Student: The target is the glycine cleavage system H-like protein from Chlamydia pneumoniae.

Target sequence: MWYSDYHVWILPVHERVVRLGLTEKMQKNLGAILHVDLPSVGSLCKEGEVLVILESSKSAIEVLSPVSGEVIDINLDLVDNPQKINEAPEGEGWLAVVRLDQDWDPSNLSLMDEE

Starting minibinder: MTYRIIRRKTLRLIEKYEAEGDKLMLRRLRARLRFIDREIAQYGPEALDRPFNFNYPFFGLSAEDFQ

Co-folded model of the target and the binder:
Amino acid sequence: MWYSDYHVWILPVHERVVRLGLTEKMQKNLGAILHVDLPSVGSLCKEGEVLVILESSKSAIEVLSPVSGEVIDINLDLVDNPQKINEAPEGEGWLAVVRLDQDWDPSNLSLMDEE
Amino acid sequence: MTYRIIRRKTLRLIEKYEAEGDKLMLRRLRARLRFIDREIAQYGPEALDRPFNFNYPFFGLSAEDFQ
Repeated sequence: MWYSDYHVWILPVHERVVRLGLTEKMQKNLGAILHVDLPSVGSLCKEGEVLVILESSKSAIEVLSPVSGEVIDINLDLVDNPQKINEAPEGEGWLAVVRLDQDWDPSNLSLMDEE
Repeated sequence: MTYRIIRRKTLRLIEKYEAEGDKLMLRRLRARLRFIDREIAQYGPEALDRPFNFNYPFFGLSAEDFQ
């Protein structure tokens, strides 16, 4: 699992396919998540563009994509169970799966969540 | 500016961006509307007359929200 500067972890699951989710450190700052606005499967995402909008009792937070590609899966369990982002952000609280435009190069990413 | 005014402006902007097809702006505006409506549900309809708290982070929203 790799950590980006966007507070999104990246887990390679197949060739050019990665799973994305919110880091444990980031979710601790957000309070209870009440609603998740997930992207559409088949939509394109670009590095630095909005992937997900999280809504808490405190705020609405835009989660930016650390990668560019096509969204091929989303965690529909979060529609009825947004609290899983708080409970297990690096496991069951995953957000999306993206098929990358290019071979992914993690050389500038970290294996530890850094600020 | 009150929650009532911001809510009304948010609804107008949703209509505008639906016509223009701006999906990201719609996602942002709908999140704002849900936030306002949760405040009303928690504190009752009198919340509409409260000042809007501009310190809430609604990223990507423009000055058009305040016209």

All structures and outcomes here come from computed predictions, not from measurements.

Is the binder mutation Ala63Glu affinity-enhancing, affinity-reducing or neutral?

Tutor: Neutral, by prediction. Position 63 lies in a binder loop, and neither alanine nor glutamate makes lasting contact with the target, so the new charge has no evident partner. The starting design remains the parent sequence.

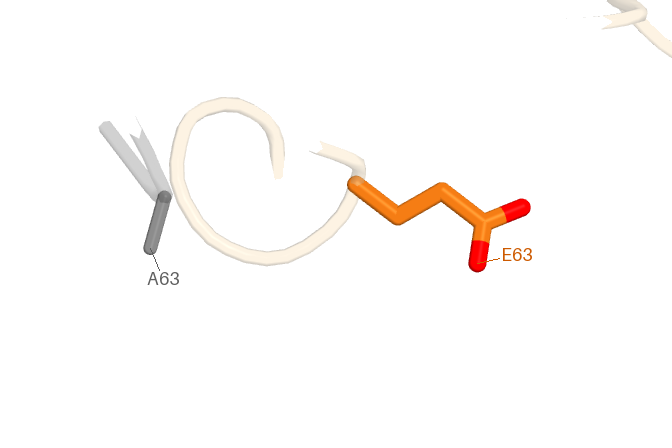
Ala63Glu, with the old side chain gray and the new one orange; target residues, blue in other close-ups, are too distant to be drawn. Throughout, dashed lines are the polar contacts of just the one model drawn; the description keeps to bonds found in a majority of the models.

Student: After Arg28Glu and Pro57Ile, does the binder bind more or less avidly?

Tutor: Less avidly, the predictions suggest. Arg28, on the binder's second helix, forms a salt bridge with target Glu62, while loop residue Pro57 only grazes target Ser59. The mutant cannot be placed reliably on the target. Putting one acid opposite another is a plausible cause, though the loop mutation may contribute.

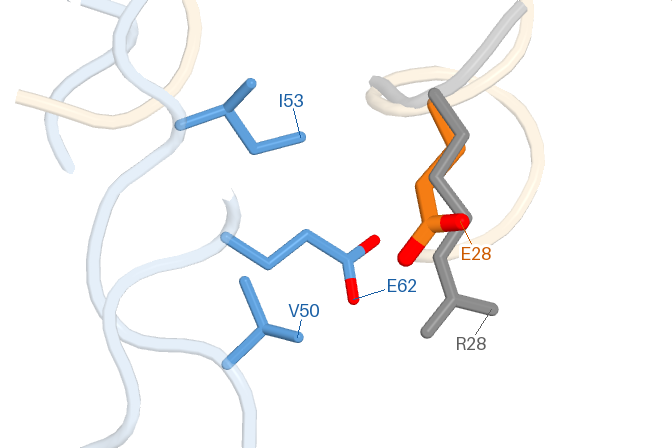
Arg28Glu overlaid on the parent pose, with target Val50, Ile53 and Glu62.

Student: What do Arg34Gln and Phe59Tyr do to the strength of the complex?

Tutor: They are predicted to weaken it. In the parent sequence, Arg34 on helix 2 rests against target His35 and pairs with target Glu55, and loop residue Phe59 lies against target Ile61 and Glu62. Glutamine lacks the charge for that pairing, and tyrosine adds a hydroxyl that may fit poorly. The mutant's pose is uncertain, and either change could be responsible.

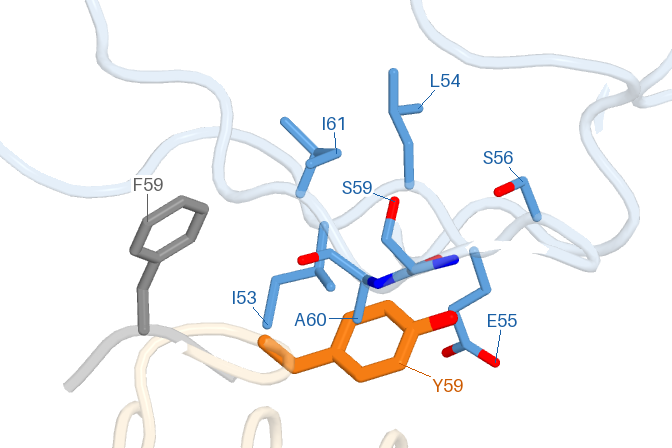
Phe59Tyr overlaid on the parent pose, near target Ser59, Ala60 and Ile61.

Student: What happens to affinity when Lys9Glu, Asp37Glu, Pro51Leu and Phe59Tyr enter the binder?

Tutor: Predicted affinity falls, and no dependable pose emerges. Of these binder positions, only 59 has steady contact with the target in the parent sequence. Tyrosine there is again a suspect, but the other mutations could act through charge or folding.

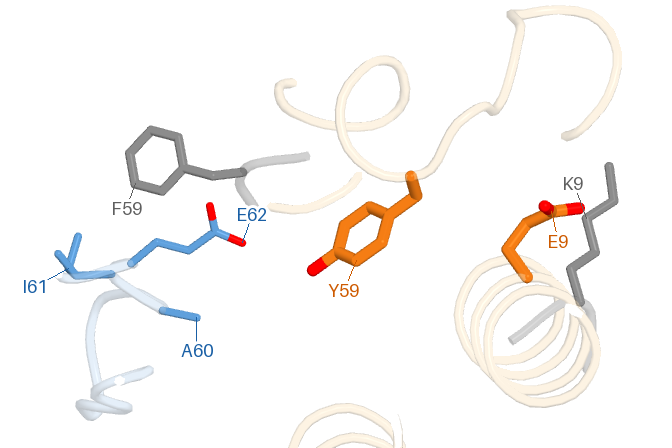
Phe59Tyr and Lys9Glu overlaid on the parent pose, with target Ala60, Ile61 and Glu62.

Student: Do Arg34Ala and Phe35Glu improve affinity?

Tutor: No, computed affinity drops. Alanine cannot reproduce the arginine's contacts with target His35 and Glu55. Phe35, also on helix 2, brushes the target loop from Ser56 to Lys58. The new contacts are unclear, but losing a positive charge and adding a negative one near target Glu55 is probably unfavorable.

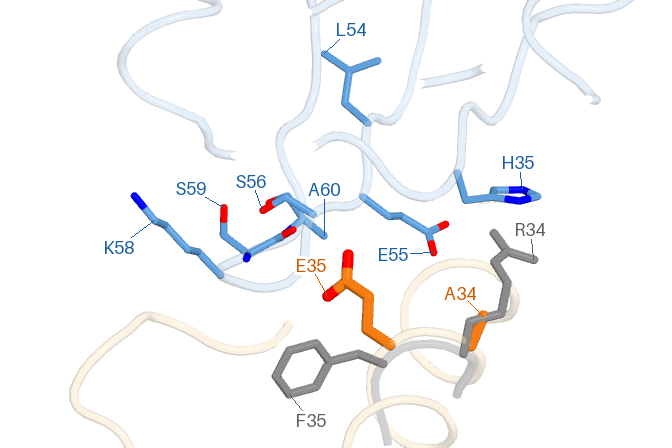
Arg34Ala and Phe35Glu overlaid on the parent pose, near target His35, Glu55, Ser56 and Lys58.

Student: How would you classify the mutant with Leu24Arg, Arg34Met, Pro57Ala and Phe59Tyr?

Tutor: Affinity-reducing, as modelled, with no trustworthy pose. Leu24 on helix 2 sits against target Val50, a nonpolar contact that arginine may suit poorly. Methionine at 34 also cannot form the salt bridge to target Glu55. With two loop mutations alongside these, the loss cannot be assigned to one position.

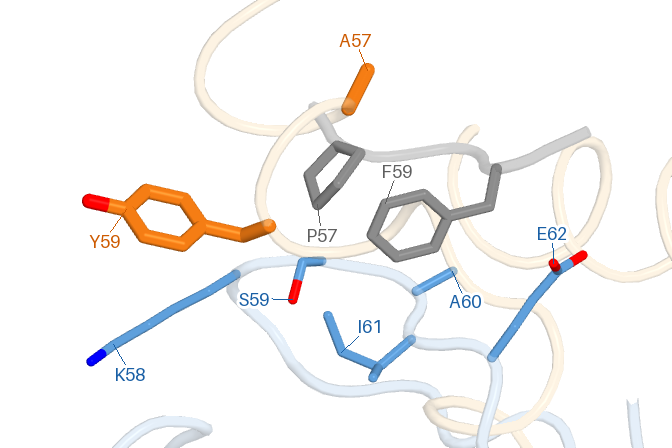
Phe59Tyr and Pro57Ala overlaid on the parent pose, with target residues Lys58 through Glu62.

Student: With Leu24Ile, Arg28Leu, Phe35Tyr and Phe58Ala, is binding more or less avid?

Tutor: Less avid, according to the prediction. Leucine cannot replace the charge pairing of Arg28 with target Glu62, and alanine removes the loop ring that leans on target Ala60. These look more disruptive than the substitutions at 24 and 35, but that is an inference, since the mutant's placement is unresolved.

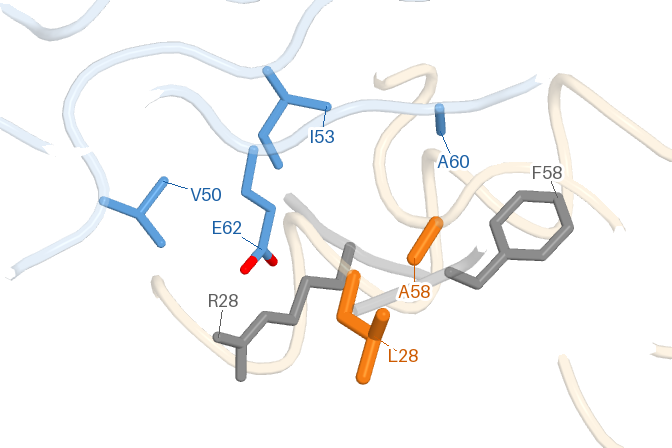
Arg28Leu and Phe58Ala overlaid on the parent pose, with target Val50, Ile53, Ala60 and Glu62.

Student: What do Leu24Val and Arg28Lys do to the strength of the complex?

Tutor: They weaken the modelled complex and leave its geometry uncertain. Both preserve the chemical class but shorten the side chain. Valine may fall short of target Val50, and lysine may meet target Glu62 less well than arginine's broad guanidinium group does.

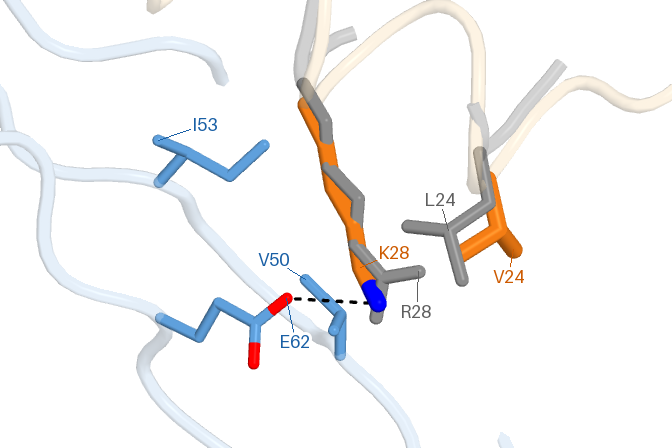
Arg28Lys and Leu24Val, with target Val50, Ile53 and Glu62.

Student: What happens to affinity when Arg32Phe is introduced?

Tutor: Predicted affinity rises sharply. Neither residue at this helix 2 position has steady contact with the target, so direct contacts do not explain it. The pose shifts, however: binder Arg38 gains a hydrogen bond to the backbone of target Ser56, and binder Phe59 now lies against target Lys58, Ser59 and Ala60. Perhaps the new ring changes how the binder's own helix and loop settle together. This mutant becomes the parent sequence.

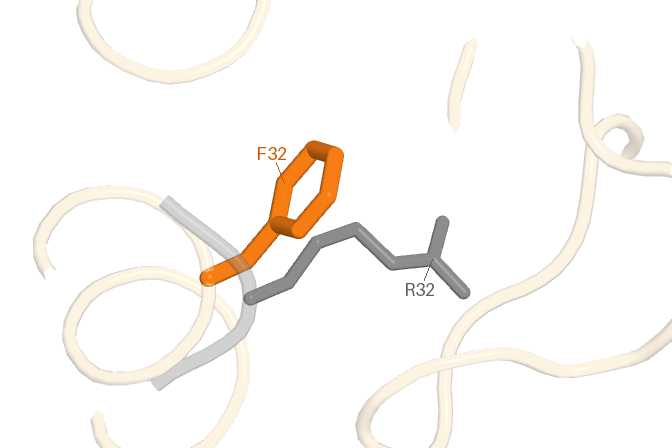
Arg32Phe, with no target residue close enough to be drawn.

Student: Do Phe35Tyr and Arg38Lys improve on that?

Tutor: No, expected affinity drops steeply, and the pose becomes unreliable. Arg38 on helix 2 reaches both target Glu55 and the backbone of target Ser56, a double role that lysine may struggle to fill. Phe35 only skims target Ser57, but an added hydroxyl there could also matter.

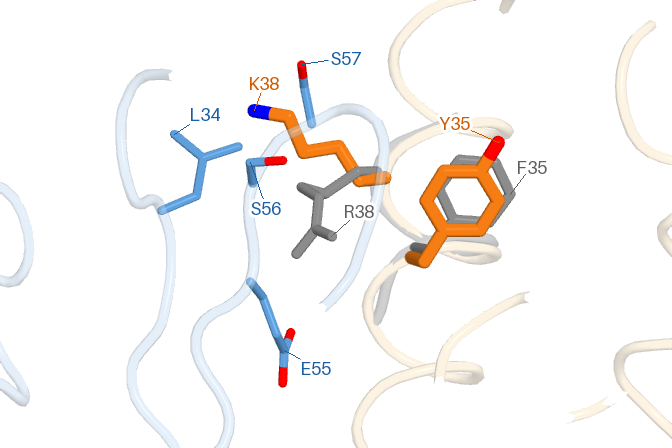
Arg38Lys and Phe35Tyr overlaid on the parent pose, with target Leu34, Glu55, Ser56 and Ser57.

Student: How would you classify Arg27Lys, Ala31Ile, Arg38Met and Phe59His together?

Tutor: Strongly affinity-reducing, by prediction. Arg27 on helix 2 forms a salt bridge with target Asp37 and hydrogen bonds to the backbones of target Asp37 and Leu51, a network lysine is unlikely to match. Isoleucine adds bulk where Ala31 meets target Glu55, methionine lacks the polar groups of Arg38, and histidine makes ring 59 smaller and more polar. No clear pose remains, and any of these could contribute.

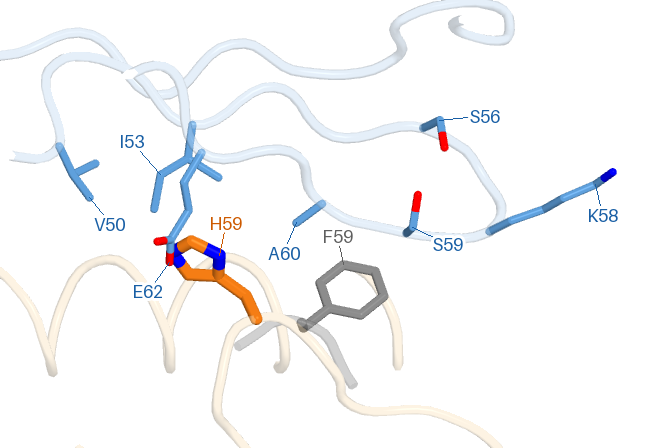
Phe59His overlaid on the parent pose, near target Lys58, Ser59 and Ala60.

Student: After Pro57Ala and Phe58Met, does the binder bind more or less avidly?

Tutor: More avidly, the predictions suggest. In the parent sequence, binder Phe58 now only grazes target Lys58. Met58 instead nestles against target Ser59, and its backbone hydrogen bonds to that of target Ala60. Binder Arg27 also gains contact with target Ile53. Position 57 has no steady contact either way, but removing proline may let the loop adjust, so neither mutation earns sole credit. Both are carried forward.

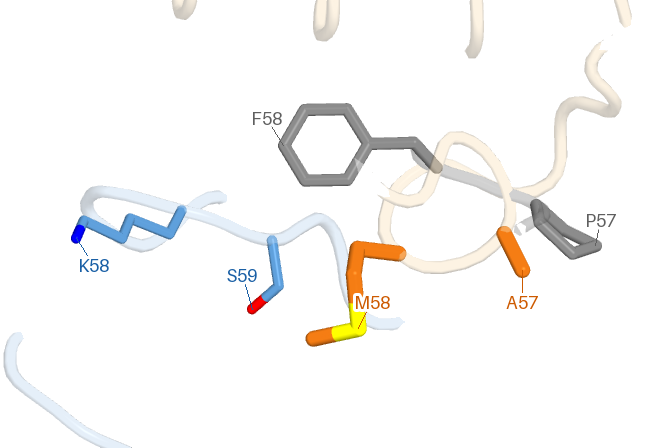
Phe58Met and Pro57Ala, with target Lys58 and Ser59.

Student: What do Leu29Ala and Arg30Lys do to the strength of the complex?

Tutor: Nothing notable is predicted. Both sit on helix 2 but make no lasting contact with the target before or after, which probably explains the tolerance. The parent sequence stays as it is.

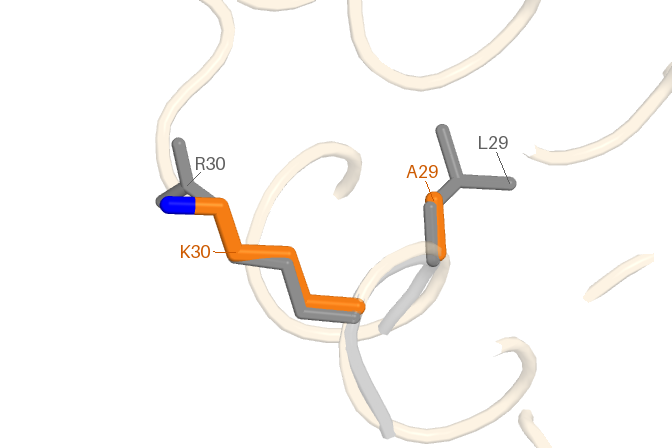
Leu29Ala and Arg30Lys, with no target residue near enough to be drawn.

Student: What happens to affinity with Arg28Ala and Phe35Ile?

Tutor: Computed affinity falls a long way, and the binder has no convincing placement. Alanine gives up the salt bridge to target Glu62. Phe35 by now rests against target Ser57 and Lys58, where branched isoleucine may be a poor substitute for a flat ring. The two effects cannot be separated.

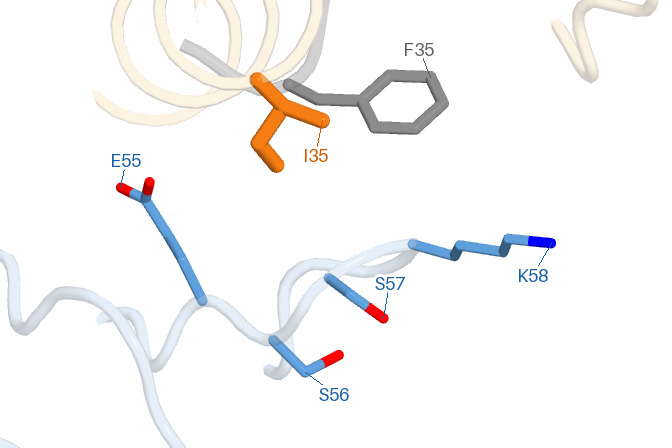
Phe35Ile overlaid on the parent pose, with target residues Glu55 through Lys58.

Student: Do Arg12Glu, Glu20Ala, Leu29Ala and Ile36Val improve affinity?

Tutor: Yes, predicted affinity improves, and all four join the parent sequence. Positions 12 and 20 are on helix 1, and 29 and 36 on helix 2. None holds a contact with the target before or after, so contacts do not explain the gain. An effect on the binder's own fold is possible.

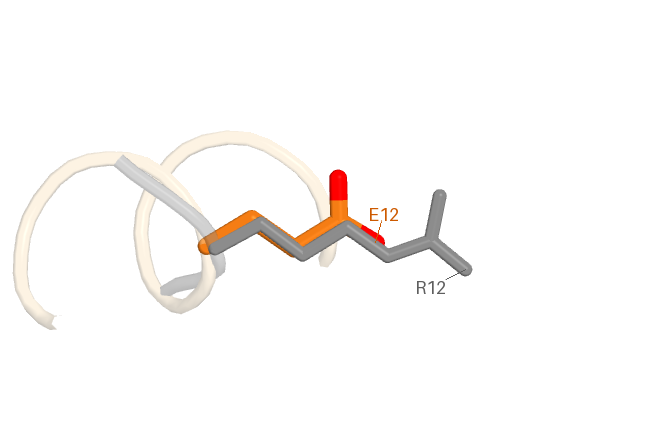
Arg12Glu, with no target residue close enough to be drawn.

Student: Is Phe59Arg affinity-enhancing, affinity-reducing or neutral?

Tutor: Strongly affinity-reducing, as modelled, and here a single mutation is responsible. The binder's ring lies against target Lys58, Ser59 and Ala60, whereas arginine yields no reliable pose. It probably loses that packing, and its charge may be unwelcome beside the target's lysine.

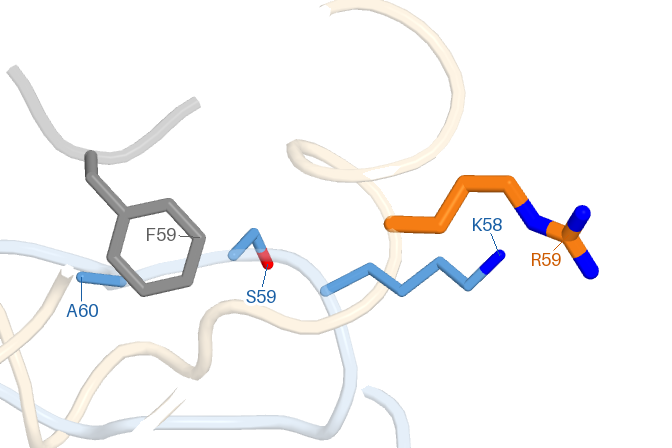
Phe59Arg overlaid on the parent pose, with target Lys58, Ser59 and Ala60.

Student: After Arg27Leu and Ala31Ile, is binding more or less avid?

Tutor: Far less avid, by prediction, with the pose left in doubt. Leucine might keep some contact with target Ile53, but its side chain cannot pair with target Asp37 or hydrogen bond to the target's backbone. Isoleucine may also crowd target Glu55, where alanine fits. Positions 27 and 31 only ever change together, so their shares are unknown.

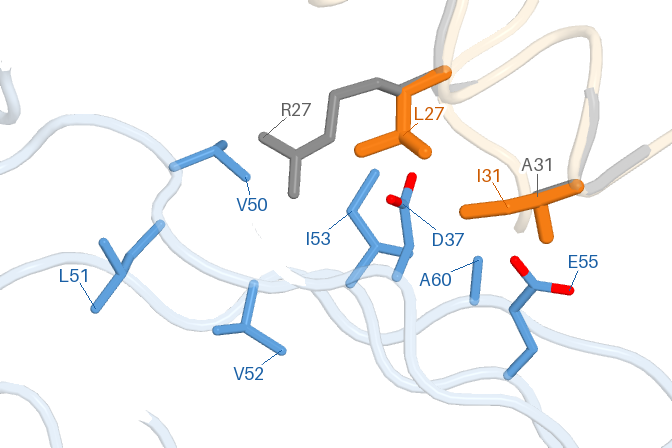
Arg27Leu and Ala31Ile overlaid on the parent pose, near target Asp37, Leu51, Ile53 and Glu55.

Student: Which design is best overall?

Tutor: The one carrying Arg12Glu, Glu20Ala, Leu29Ala, Arg32Phe, Ile36Val, Pro57Ala and Phe58Met. It is predicted to bind far better than the start, with a confidently modelled interface.

Final sequence: MTYRIIRRKTLELIEKYEAAGDKLMLRRARAFLRFVDREIAQYGPEALDRPFNFNYAMFGLSAEDFQ

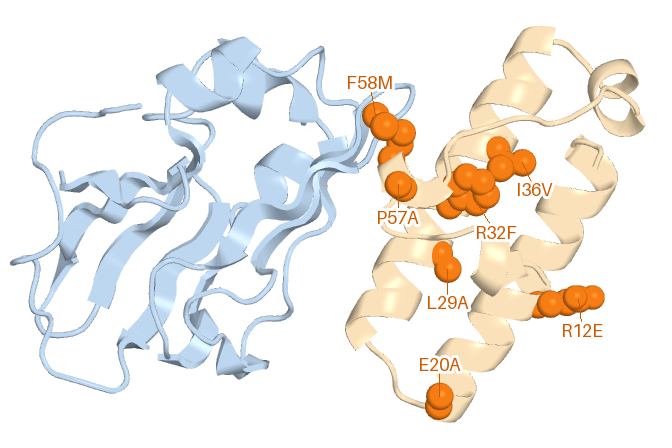
The whole final complex, with the target pale blue, the binder pale orange and side chains that differ from the start as orange spheres.

Student: What does this target want from a binder?

Tutor: The predictions favor a helix that presents arginines to the target's acidic strands. Binder Arg27 pairs with target Asp37 and grips nearby backbone, Arg28 pairs with target Glu62, and Arg34 with target Glu55. In the final design, Arg38 lies against target Leu34 and hydrogen bonds to the backbone of target Ser56.

They also favor nonpolar side chains around those charges: Leu24 against target Val50, a small Ala31 against target Glu55, and Phe35, Phe54, Met58 and Phe59 along the target stretch from Ser57 to Ala60, where Met58 adds a backbone hydrogen bond. Phenylalanine at binder position 32 helps greatly, apparently indirectly.

They disfavor arginine at 59, and every mutant that replaces an interface arginine, even with lysine, although those replacements always come with other mutations. Positions with little or no target contact appear to offer the most room for improvement.